The target is a DUF7352 domain-containing protein from Marinospirillum.

Target sequence: MKTVHKFRLECGGALNSLKLRKGFRLVHSEYLVTEKAVFVWIEVPLDLSLPEVQLKLRVFRTGEAIPRNFSYLSSAVDGFGPEAYHIYSLEAQDLVMGQVA

Starting antibody Fv, numbered sequentially along each chain: VH: DVQLQESGPSLVKPSQTLSLTCSVTGDSISNKVWSWIRKFPGNRLEYMGYVFSARLIKYNPSLKSRISITRDTSKNQYYLDLNSVTTEDTATYYCANMGYGYWGQGTLVTVSA VL: DIVLTQSPATLSVTPGNSVSLSCRASQSVGERLHWYQQKSHESPRLLIKYASERMSGIPSRFRGRGRGTRFRLSINSVETEDFGMYFCQQSSSSALTFGGGTKLEIK

Computed backbone of the complex, before any changes:
């Protein structure tokens, strides 16, 4: 059994830490204009016996320098635009068990 | 002053490929979303797709088997290729950065034998 | 695909009067609904983005409102330069769509 949770990410260099049950999966990302923020939708297991881990994310705008210890996860892009936002995870964090997502 | 200009043939025969160029001046095409839109006779607008980068391209599903949108950042241009055209592809074609409200003037392409 | 239905198809108005144009979406688009004006032989002109955000240089007599599935564009005290076609467009899904348009004409 699984569910999908929506999480707000702060832009502008912030390191966003999400507490997620192991087995989670990022399924969608989007910039929500009414919220003026990037959001991610993450599928998580409903099994409460599974441990929680920290996923640390930073949002980059196109053209920003990205430190080498970050790995690409997703982009929020649409045809109206005008801009794109790119979500990266900090490496060496507790990502998906047995597999980095 | 950002300006977009469509160019290409105004007449294409059925079964051929329609190829258009959008030349952009006043801004770099890198790191922005660039779209193609067409307007049919009778004032119906259809979104065709966008290119952001080589890996971030999206097409209207109704066209996905026939359409290709590419870019050349060194020329500051992006392109539309529409394969296997029929008379139903006759329309005015626009290039645009929609979120900034930048549109080309449009180019009429007629598909006829 | 999200279908946008604009009404009325044609709206005849005497300059100086006010009008309201309707756009209805077949499913919620949140506030990702944009309004364009297109005059004969011109490209579309973006008037309002995200339901209510007027673009720079657009007169204040143009006002957008709505959320979800129902949207309106109001034009207070229509001027002769306002006649033409008006389109709504949604960007809630990757398959962006336009409404069928409303023709604003003098009379």
């Amino acid at each position: 059994m699984k569910t999908v949770h929506k999480f707000r990410l702060e832009c502008g260099g912030a390191l966003n830490s999400l507490k997620l049950r192991k087995g989670f999966r990022l399924v969608h990302s989007e910039y929500l204009v009414t919220e003026k923020a990037v959001f991610v939708w993450i599928e998580v297991p409903l099994d409460l016996s599974l441990p929680e881990v920290q996923l640390k994310l930073r949002v980059f705008r196109t053209g920003e320098a990205i430190p080498r210890n970050f790995s690409y996860l997703s982009s929020a892009v649409d045809g109206f635009g005008p801009e794109a936002y790119h979500i990266y995870s900090l490496e060496a964090q507790d990502l998906v068990m047995g597999q980095v997502a | 002053d950002v300006q977009l200009q469509e160019s290409g043939p105004s007449l294409v025969k059925p079964s051929q490929t329609l190829s258009l160029t959008c030349s952009v001046t006043g801004d770099s095409i890198s790191n922005k979303v660039w779209s193609w839109i067409r307007k049919f006779p009778g004032n119906r607008l259809e979104y065709m797709g966008y290119v952001f980068s080589a890996r971030l391209i999206k097409y209207n599903p109704s066209l996905k088997s026939r359409i290709s949108i590419t870019r050349d950042t060194s020329k500051n241009q992006y392109y539309l290729d529409l394969n296997s055209v029929t008379t139903e592809d006759t329309a005015t074609y626009y290039c645009a950065n929609m979120g900034y409200g930048y549109w080309g003037q449009g180019t009429l392409v007629t598909v006829s034998a | 695909d999200i279908v946008l239905t604009q009404s009325p198809a044609t709206l005849s108005v005497t300059p100086g009067n006010s009008v309201s144009l309707s756009c209805r979406a077949s499913q919620s688009v949140g506030e990702r609904l944009h309004w364009y004006q297109q005059k004969s032989h011109e490209s579309p002109r973006l008037l309002i983005k995200y339901a209510s955000e007027r673009m720079s240089g657009i007169p204040s007599r143009f006002r957008g409102r709505g959320r979800g599935t129902r949207f309106r564009l109001s034009i207070n005290s229509v001027e002769t330069e306002d006649f033409g076609m008006y389109f709504c467009q949604q960007s809630s899904s990757s398959a962006l769509t336009f409404g069928g348009g409303t023709k604003l004409e003098i009379k």

Every structure and binding outcome here comes from computation, not from experiment.

## Candidate 1

Do VH Y50R and VL S91N reduce the binder's predicted affinity? Yes, they do, so the starting sequence remains the working design.

VH Tyr50 lies against target Val77, Asp78 and Gly79, and VL Ser91 touches target Phe80. The candidate cannot be placed reliably, so its contacts are unknown. Arginine might seem to suit the nearby aspartate, but the flat ring may matter more.

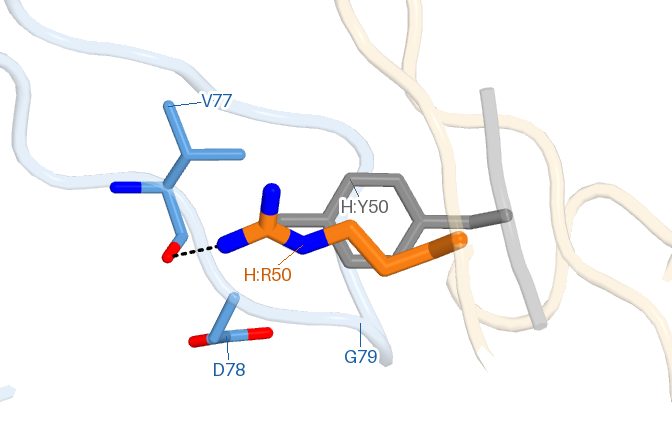
VH Y50R, with the old side chain in gray, the new one in orange and target Val77, Asp78 and Gly79 in blue. The close-ups each come from a single predicted structure, whose polar contacts are dashed; the text counts only contacts that most of the models share.

## Candidate 2

Is it fair to say that VH Y50N, VH Y100F and VL R32T together outperform the working design? No, they are predicted to underperform it.

No dependable pose emerges. Phenylalanine keeps the ring that VH Tyr100 rests on target Pro82, but asparagine removes the ring at VH 50, and threonine cannot reproduce the salt bridges from VL Arg32 to target Glu30 and Asp78. Either loss could be responsible.

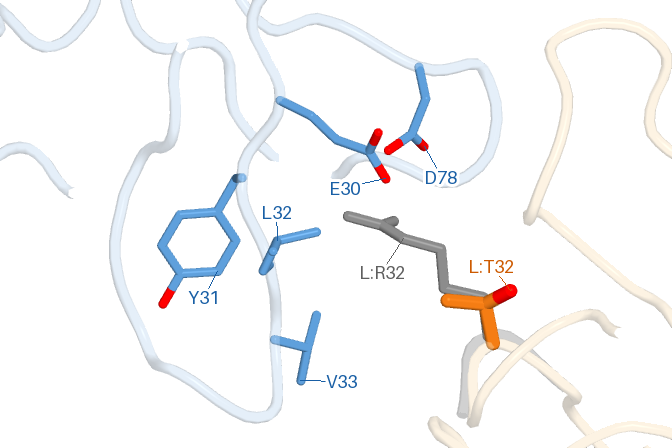
VL R32T, laid onto the earlier pose, with target Glu30, Tyr31 and Asp78.

## Candidate 3

Do VH K32L and VH G99I raise, lower or preserve modelled binding? They lower it.

VH Lys32 only grazes target Pro82, whereas VH Gly99 hydrogen-bonds to target Phe80, backbone to backbone. A branched side chain may obstruct so close an approach, although the new arrangement is too uncertain to confirm this.

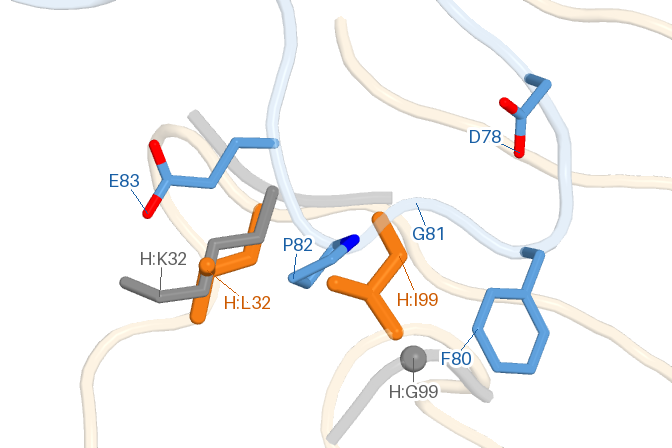
VH G99I and K32L, overlaid on the earlier pose, with target Phe80, Gly81 and Pro82.

## Candidate 4

VL H34Y with VL Q89H: keep or toss? Toss, because predicted binding worsens.

VL His34 sits against target Phe80, and VL Gln89 just reaches the same residue. Both replacements add bulk, which could crowd the space that phenylalanine occupies, but the candidate has no trustworthy pose to check.

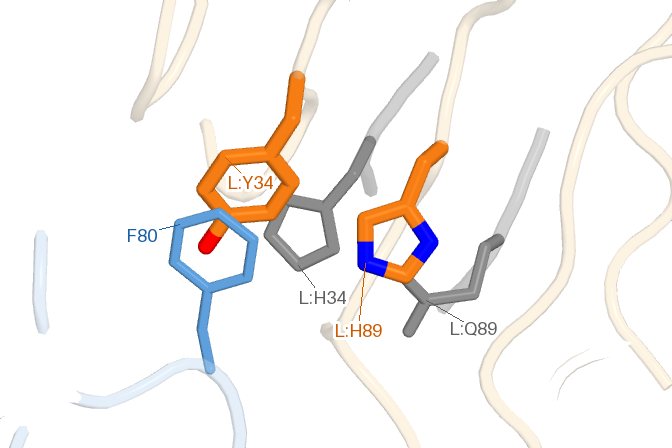
VL H34Y and Q89H beside target Phe80.

## Candidate 5

How should VH Y100T with VL R32K rank against the working design? About level in computed binding, and neither replacement is adopted here.

Threonine at VH 100 still touches target Pro82, suggesting that this contact does not require a ring. Lysine at VL 32 keeps the salt bridge to target Glu30 but gives up arginine's bridge to Asp78 and its hydrogen bond to the target Tyr31 backbone. The Glu30 pairing may be the part that counts.

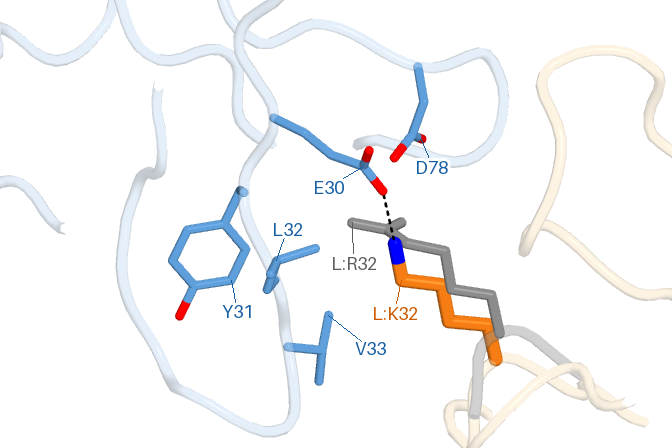
VL R32K with target Glu30, Tyr31 and Asp78.

## Candidate 6

Are VH V33Y and VL H34W expected to weaken binding? Yes, they are.

VH Val33 rests on target Gly79, and VL His34 on the adjacent Phe80. Larger, rigid rings at both positions may leave too little room for this target loop. Where those rings would settle is unresolved.

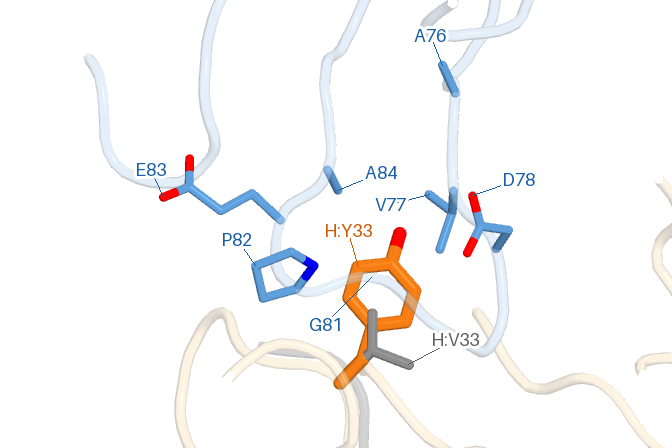
VH V33Y, set on the earlier pose, with target Val77, Asp78, Pro82 and Glu83.

## Candidate 7

Does a candidate with VH K32M and VH M98Y outperform the working design? No, its predicted binding falls short.

VH Lys32 has little contact with target Pro82 to lose, while VH Met98 presses against target Phe80. Methionine can bend around a ring in ways that tyrosine cannot, which offers one explanation. Without a reliable structure, neither replacement can be singled out.

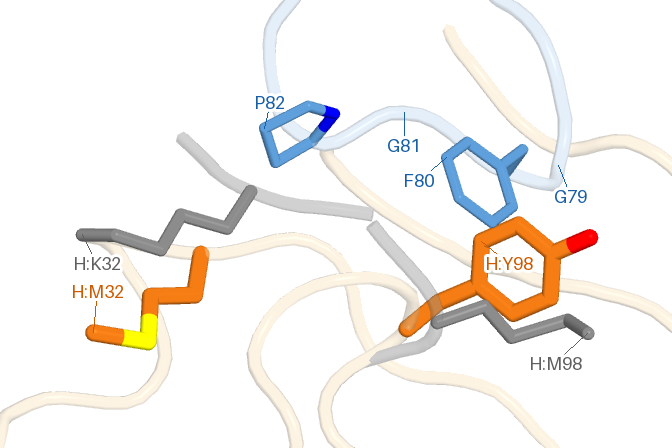
VH M98Y and K32M, laid onto the earlier pose, with target Phe80 and Pro82.

## Candidate 8

Does computed binding rise, fall or hold with VH G99T and VL Y50F? It falls.

VL Tyr50 contacts target Val33 and Phe80 and hydrogen-bonds to the Gly81 backbone. Phenylalanine lacks the hydroxyl for that bond, while threonine adds a branch where VH Gly99 meets the target Phe80 backbone. The candidate's placement is uncertain, but it repeats the pairing of a lost glycine with a poorer result.

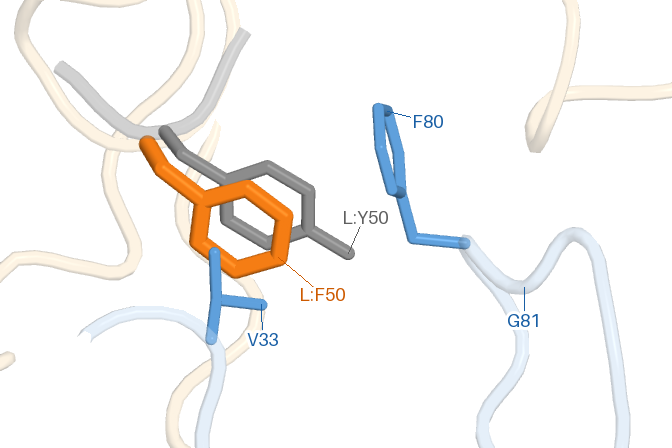
VL Y50F, overlaid on the earlier pose, with target Val33, Phe80 and Gly81.

## Candidate 9

VH V33R with VL E31P: keep or toss? Either would do, as predicted binding is about the same, and the working design stands.

Arginine at VH 33 keeps valine's contact with target Gly79, extends along Phe80, Gly81 and Pro82, and hydrogen-bonds to the backbones of Asp78 and Glu83. Proline at VL 31 touches target Thr34, as glutamate does. Elsewhere, VL Tyr50 gains a hydrogen bond to target Glu83, and VH Ser35 loses its bond to the Gly79 backbone. That loss and the cost of burying a charge may offset the gains.

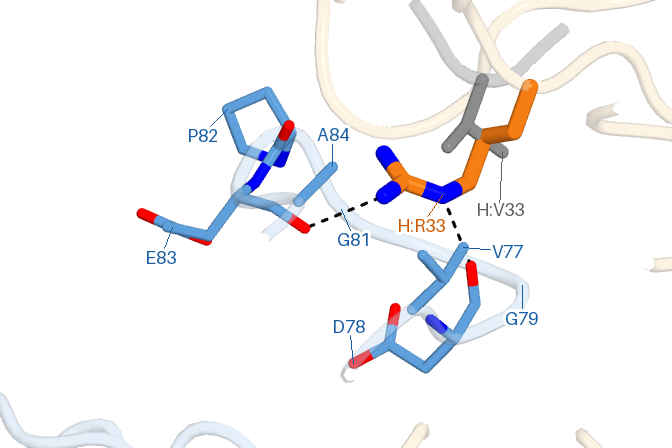
VH V33R with target Asp78, Gly79, Gly81, Pro82 and Glu83.

## Candidate 10

Where does VH V33H with VL S91K rank in modelled binding? Below the working design.

Compact residues give way again, VH Val33 beside target Gly79 and VL Ser91 beside target Phe80, and no clear pose results. Since arginine is tolerated at VH 33, size alone is a poor explanation there. Histidine's rigidity, or lysine's charge next to a nonpolar ring, may be the trouble.

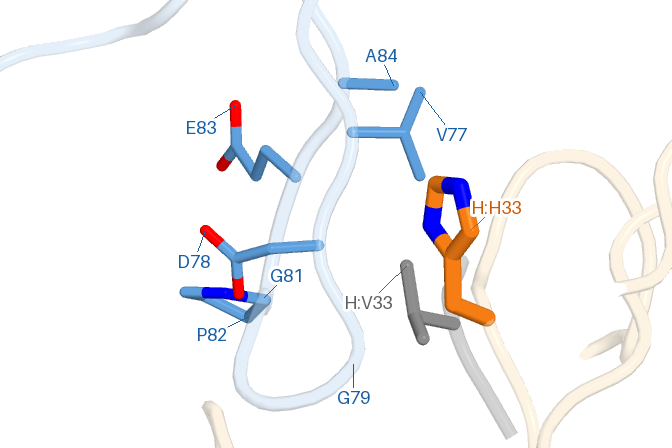
VH V33H, set on the earlier pose, with target Asp78, Gly79 and Pro82.

## Candidate 11

Do VH N31D and VH F52Y reduce predicted affinity? No, they leave it much as it is, and they are not carried forward.

Aspartate at VH 31 touches target Thr62, just as asparagine does. Tyrosine at VH 52 retains the packing against target Val77, Ala84 and His86, trades packing on Thr62 for a hydrogen bond, and also bonds to His86. Such bonds may only repay the cost of taking a hydroxyl out of water.

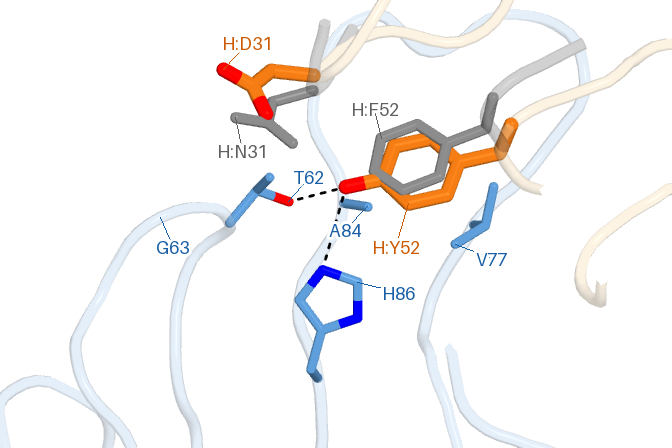
VH F52Y and N31D with target Thr62, Val77, Ala84 and His86.

## Candidate 12

Can VH K32S with VH L56F be said to outperform the working design? Yes, it is predicted to bind better and becomes the new working design.

Where VH Lys32 only brushes target Pro82, serine hydrogen-bonds to its backbone. Where VH Leu56 scarcely reaches target Ser75 and Val77, phenylalanine lies against both. VH Val33 also gains a backbone hydrogen bond with target Pro82, while VL Tyr50 loses its bond to Gly81. The small serine may let the loop approach as the broad ring fills a gap, but their contributions cannot be separated.

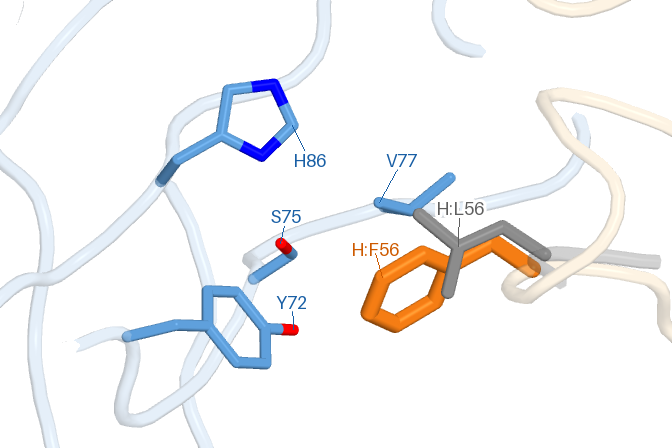
VH L56F with target Tyr72, Ser75, Val77 and His86.

## Candidate 13

Do VH S32L and VL H34L strengthen, weaken or preserve binding? They are predicted to weaken it.

Leucine's side chain cannot make the hydrogen bond from VH Ser32 to the target Pro82 backbone, and it may fit target Phe80 less well than the flat VL His34. Both ideas rest on the old contacts, since the new ones cannot be assigned.

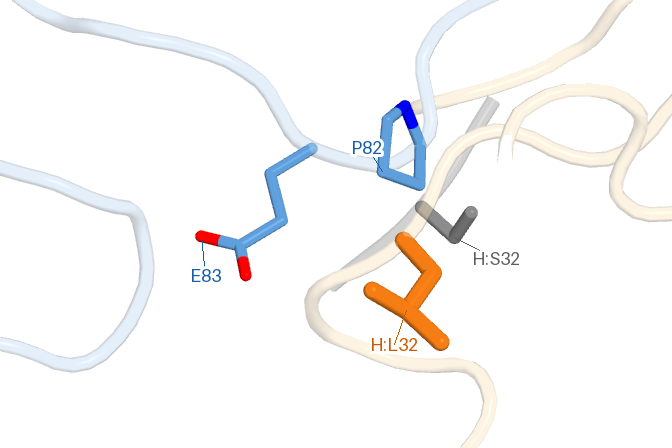
VH S32L with target Pro82 and Glu83.

## Candidate 14

VH Y50H with VH G99A: keep or toss? Toss, since computed binding is far worse.

Histidine offers a smaller, more polar ring where VH Tyr50 covers target Val77 through Gly79. Alanine adds just a methyl group where VH Gly99 bonds to target Phe80. No convincing pose is found, and either position may be intolerant of even modest change.

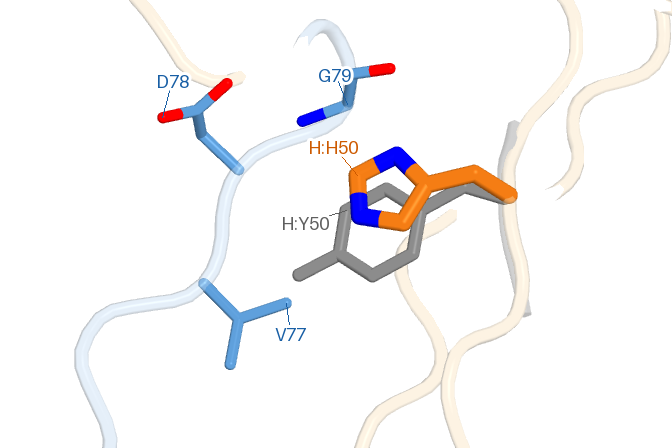
VH Y50H, laid onto the earlier pose, with target Val77, Asp78 and Gly79.

## Candidate 15

How does VH G99V with VH Y100V compare with the working design? It ranks far below in predicted binding.

The original pair supplies the backbone bond to target Phe80 and the packing on Pro82; the candidate's own geometry is unsettled. Threonine, similar in shape to valine, is tolerated at VH 100 in candidate 5, so suspicion falls mainly on the loss of glycine.

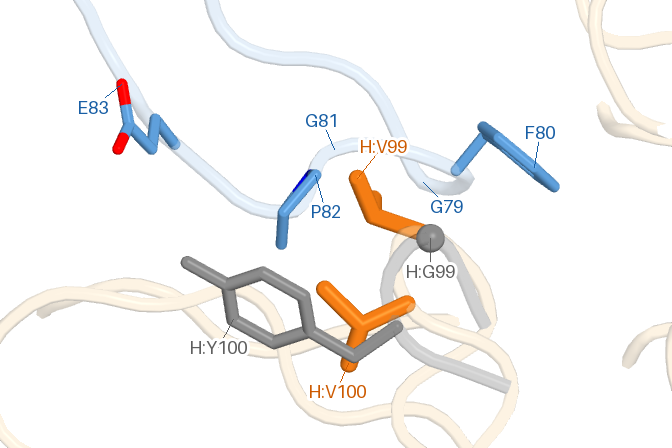
VH G99V and Y100V, overlaid on the earlier pose, with target Phe80, Gly81 and Pro82.

## Candidate 16

Do VH N31Y, VH M98L and VL L96M reduce modelled affinity? No, they raise it, and all three join the working design.

Tyrosine at VH 31 keeps the contact with target Thr62 and extends it to Gly63. Leucine at VH 98 still meets target Phe80. Methionine at VL 96 reaches target Gly79 and Phe80, whereas leucine in the preceding design touches only Gly79. Broader packing may outweigh the accompanying losses, the VH Ser32 bond to target Pro82 and the VL Leu46 contact with Phe80, though no single replacement can take the credit.

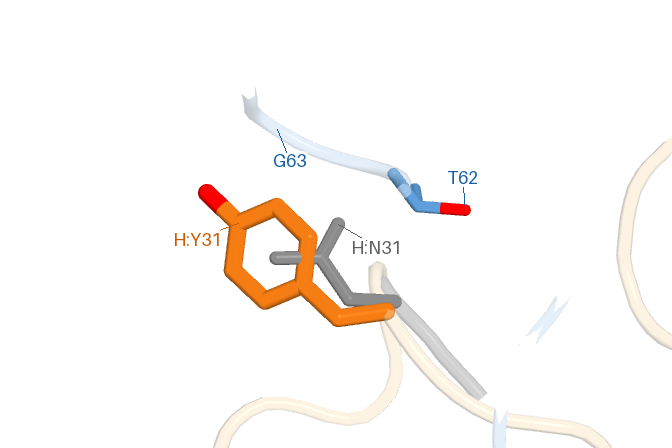
VH N31Y with target Thr62 and Gly63.

## Candidate 17

Is it true that VH S53D with VL R32K outperforms the working design? Yes, predicted binding improves, and both replacements are kept.

Neither serine nor aspartate at VH 53 makes lasting contact with the target. As in candidate 5, lysine at VL 32 holds the salt bridge to target Glu30 and loses the links to Asp78 and the Tyr31 backbone. Arginine's packing against Glu30 goes too. These contacts do not explain the gain.

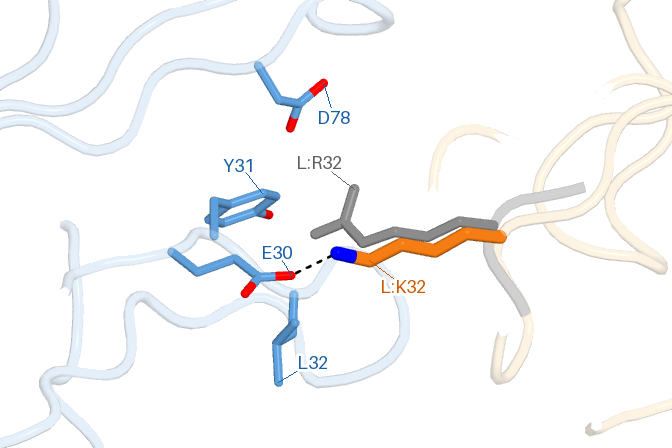
VL R32K with target Glu30, Tyr31, Leu32 and Asp78.

## The resulting design

Candidate 17 is the best design overall: VH: DVQLQESGPSLVKPSQTLSLTCSVTGDSISYSVWSWIRKFPGNRLEYMGYVFDARFIKYNPSLKSRISITRDTSKNQYYLDLNSVTTEDTATYYCANLGYGYWGQGTLVTVSA VL: DIVLTQSPATLSVTPGNSVSLSCRASQSVGEKLHWYQQKSHESPRLLIKYASERMSGIPSRFRGRGRGTRFRLSINSVETEDFGMYFCQQSSSSAMTFGGGTKLEIK

It carries VH N31Y, K32S, S53D, L56F and M98L, with VL R32K and L96M. It is predicted to bind far better than the start, with moderate confidence in the modelled interface.

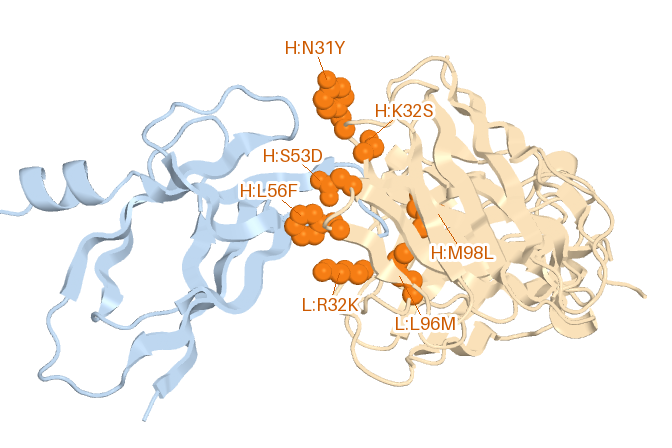
The final complex, with the target in pale blue, the binder in pale orange and side chains that differ from the start as orange spheres.

## What this target wants

The predictions favor a close fit around the target loop from Val77 to Pro82. Its Phe80 is surrounded by VH Leu98 and VL His34, Lys49, Tyr50 and Ser91, and bonds to the backbone of VH Gly99. Target Gly79 meets VH Val33, VH Tyr50 and VL Met96, whose Phe80 contact is absent from the final model. Target Pro82 bonds to the VH Val33 backbone and rests against VH 100, where tyrosine or threonine appears to serve.

Around that core, the favored design places aromatic rings at VH 31, 52 and 56, covering target Thr62, Gly63, Ser75, Val77, Ala84 and His86. It has a small polar residue at VH 32 and a positive charge at VL 32 facing target Glu30.

The predictions argue against replacing VH Gly99, VH Tyr50 or VL His34, enlarging VL Ser91, putting rings at VH 33 or 98, or placing bulky nonpolar residues at VH 32. Because every candidate combines replacements, these remain inferences. Extra hydrogen bonds alone do not guarantee better predicted binding; what the predictions favor is preserving the fit around Phe80 while extending the packing nearby.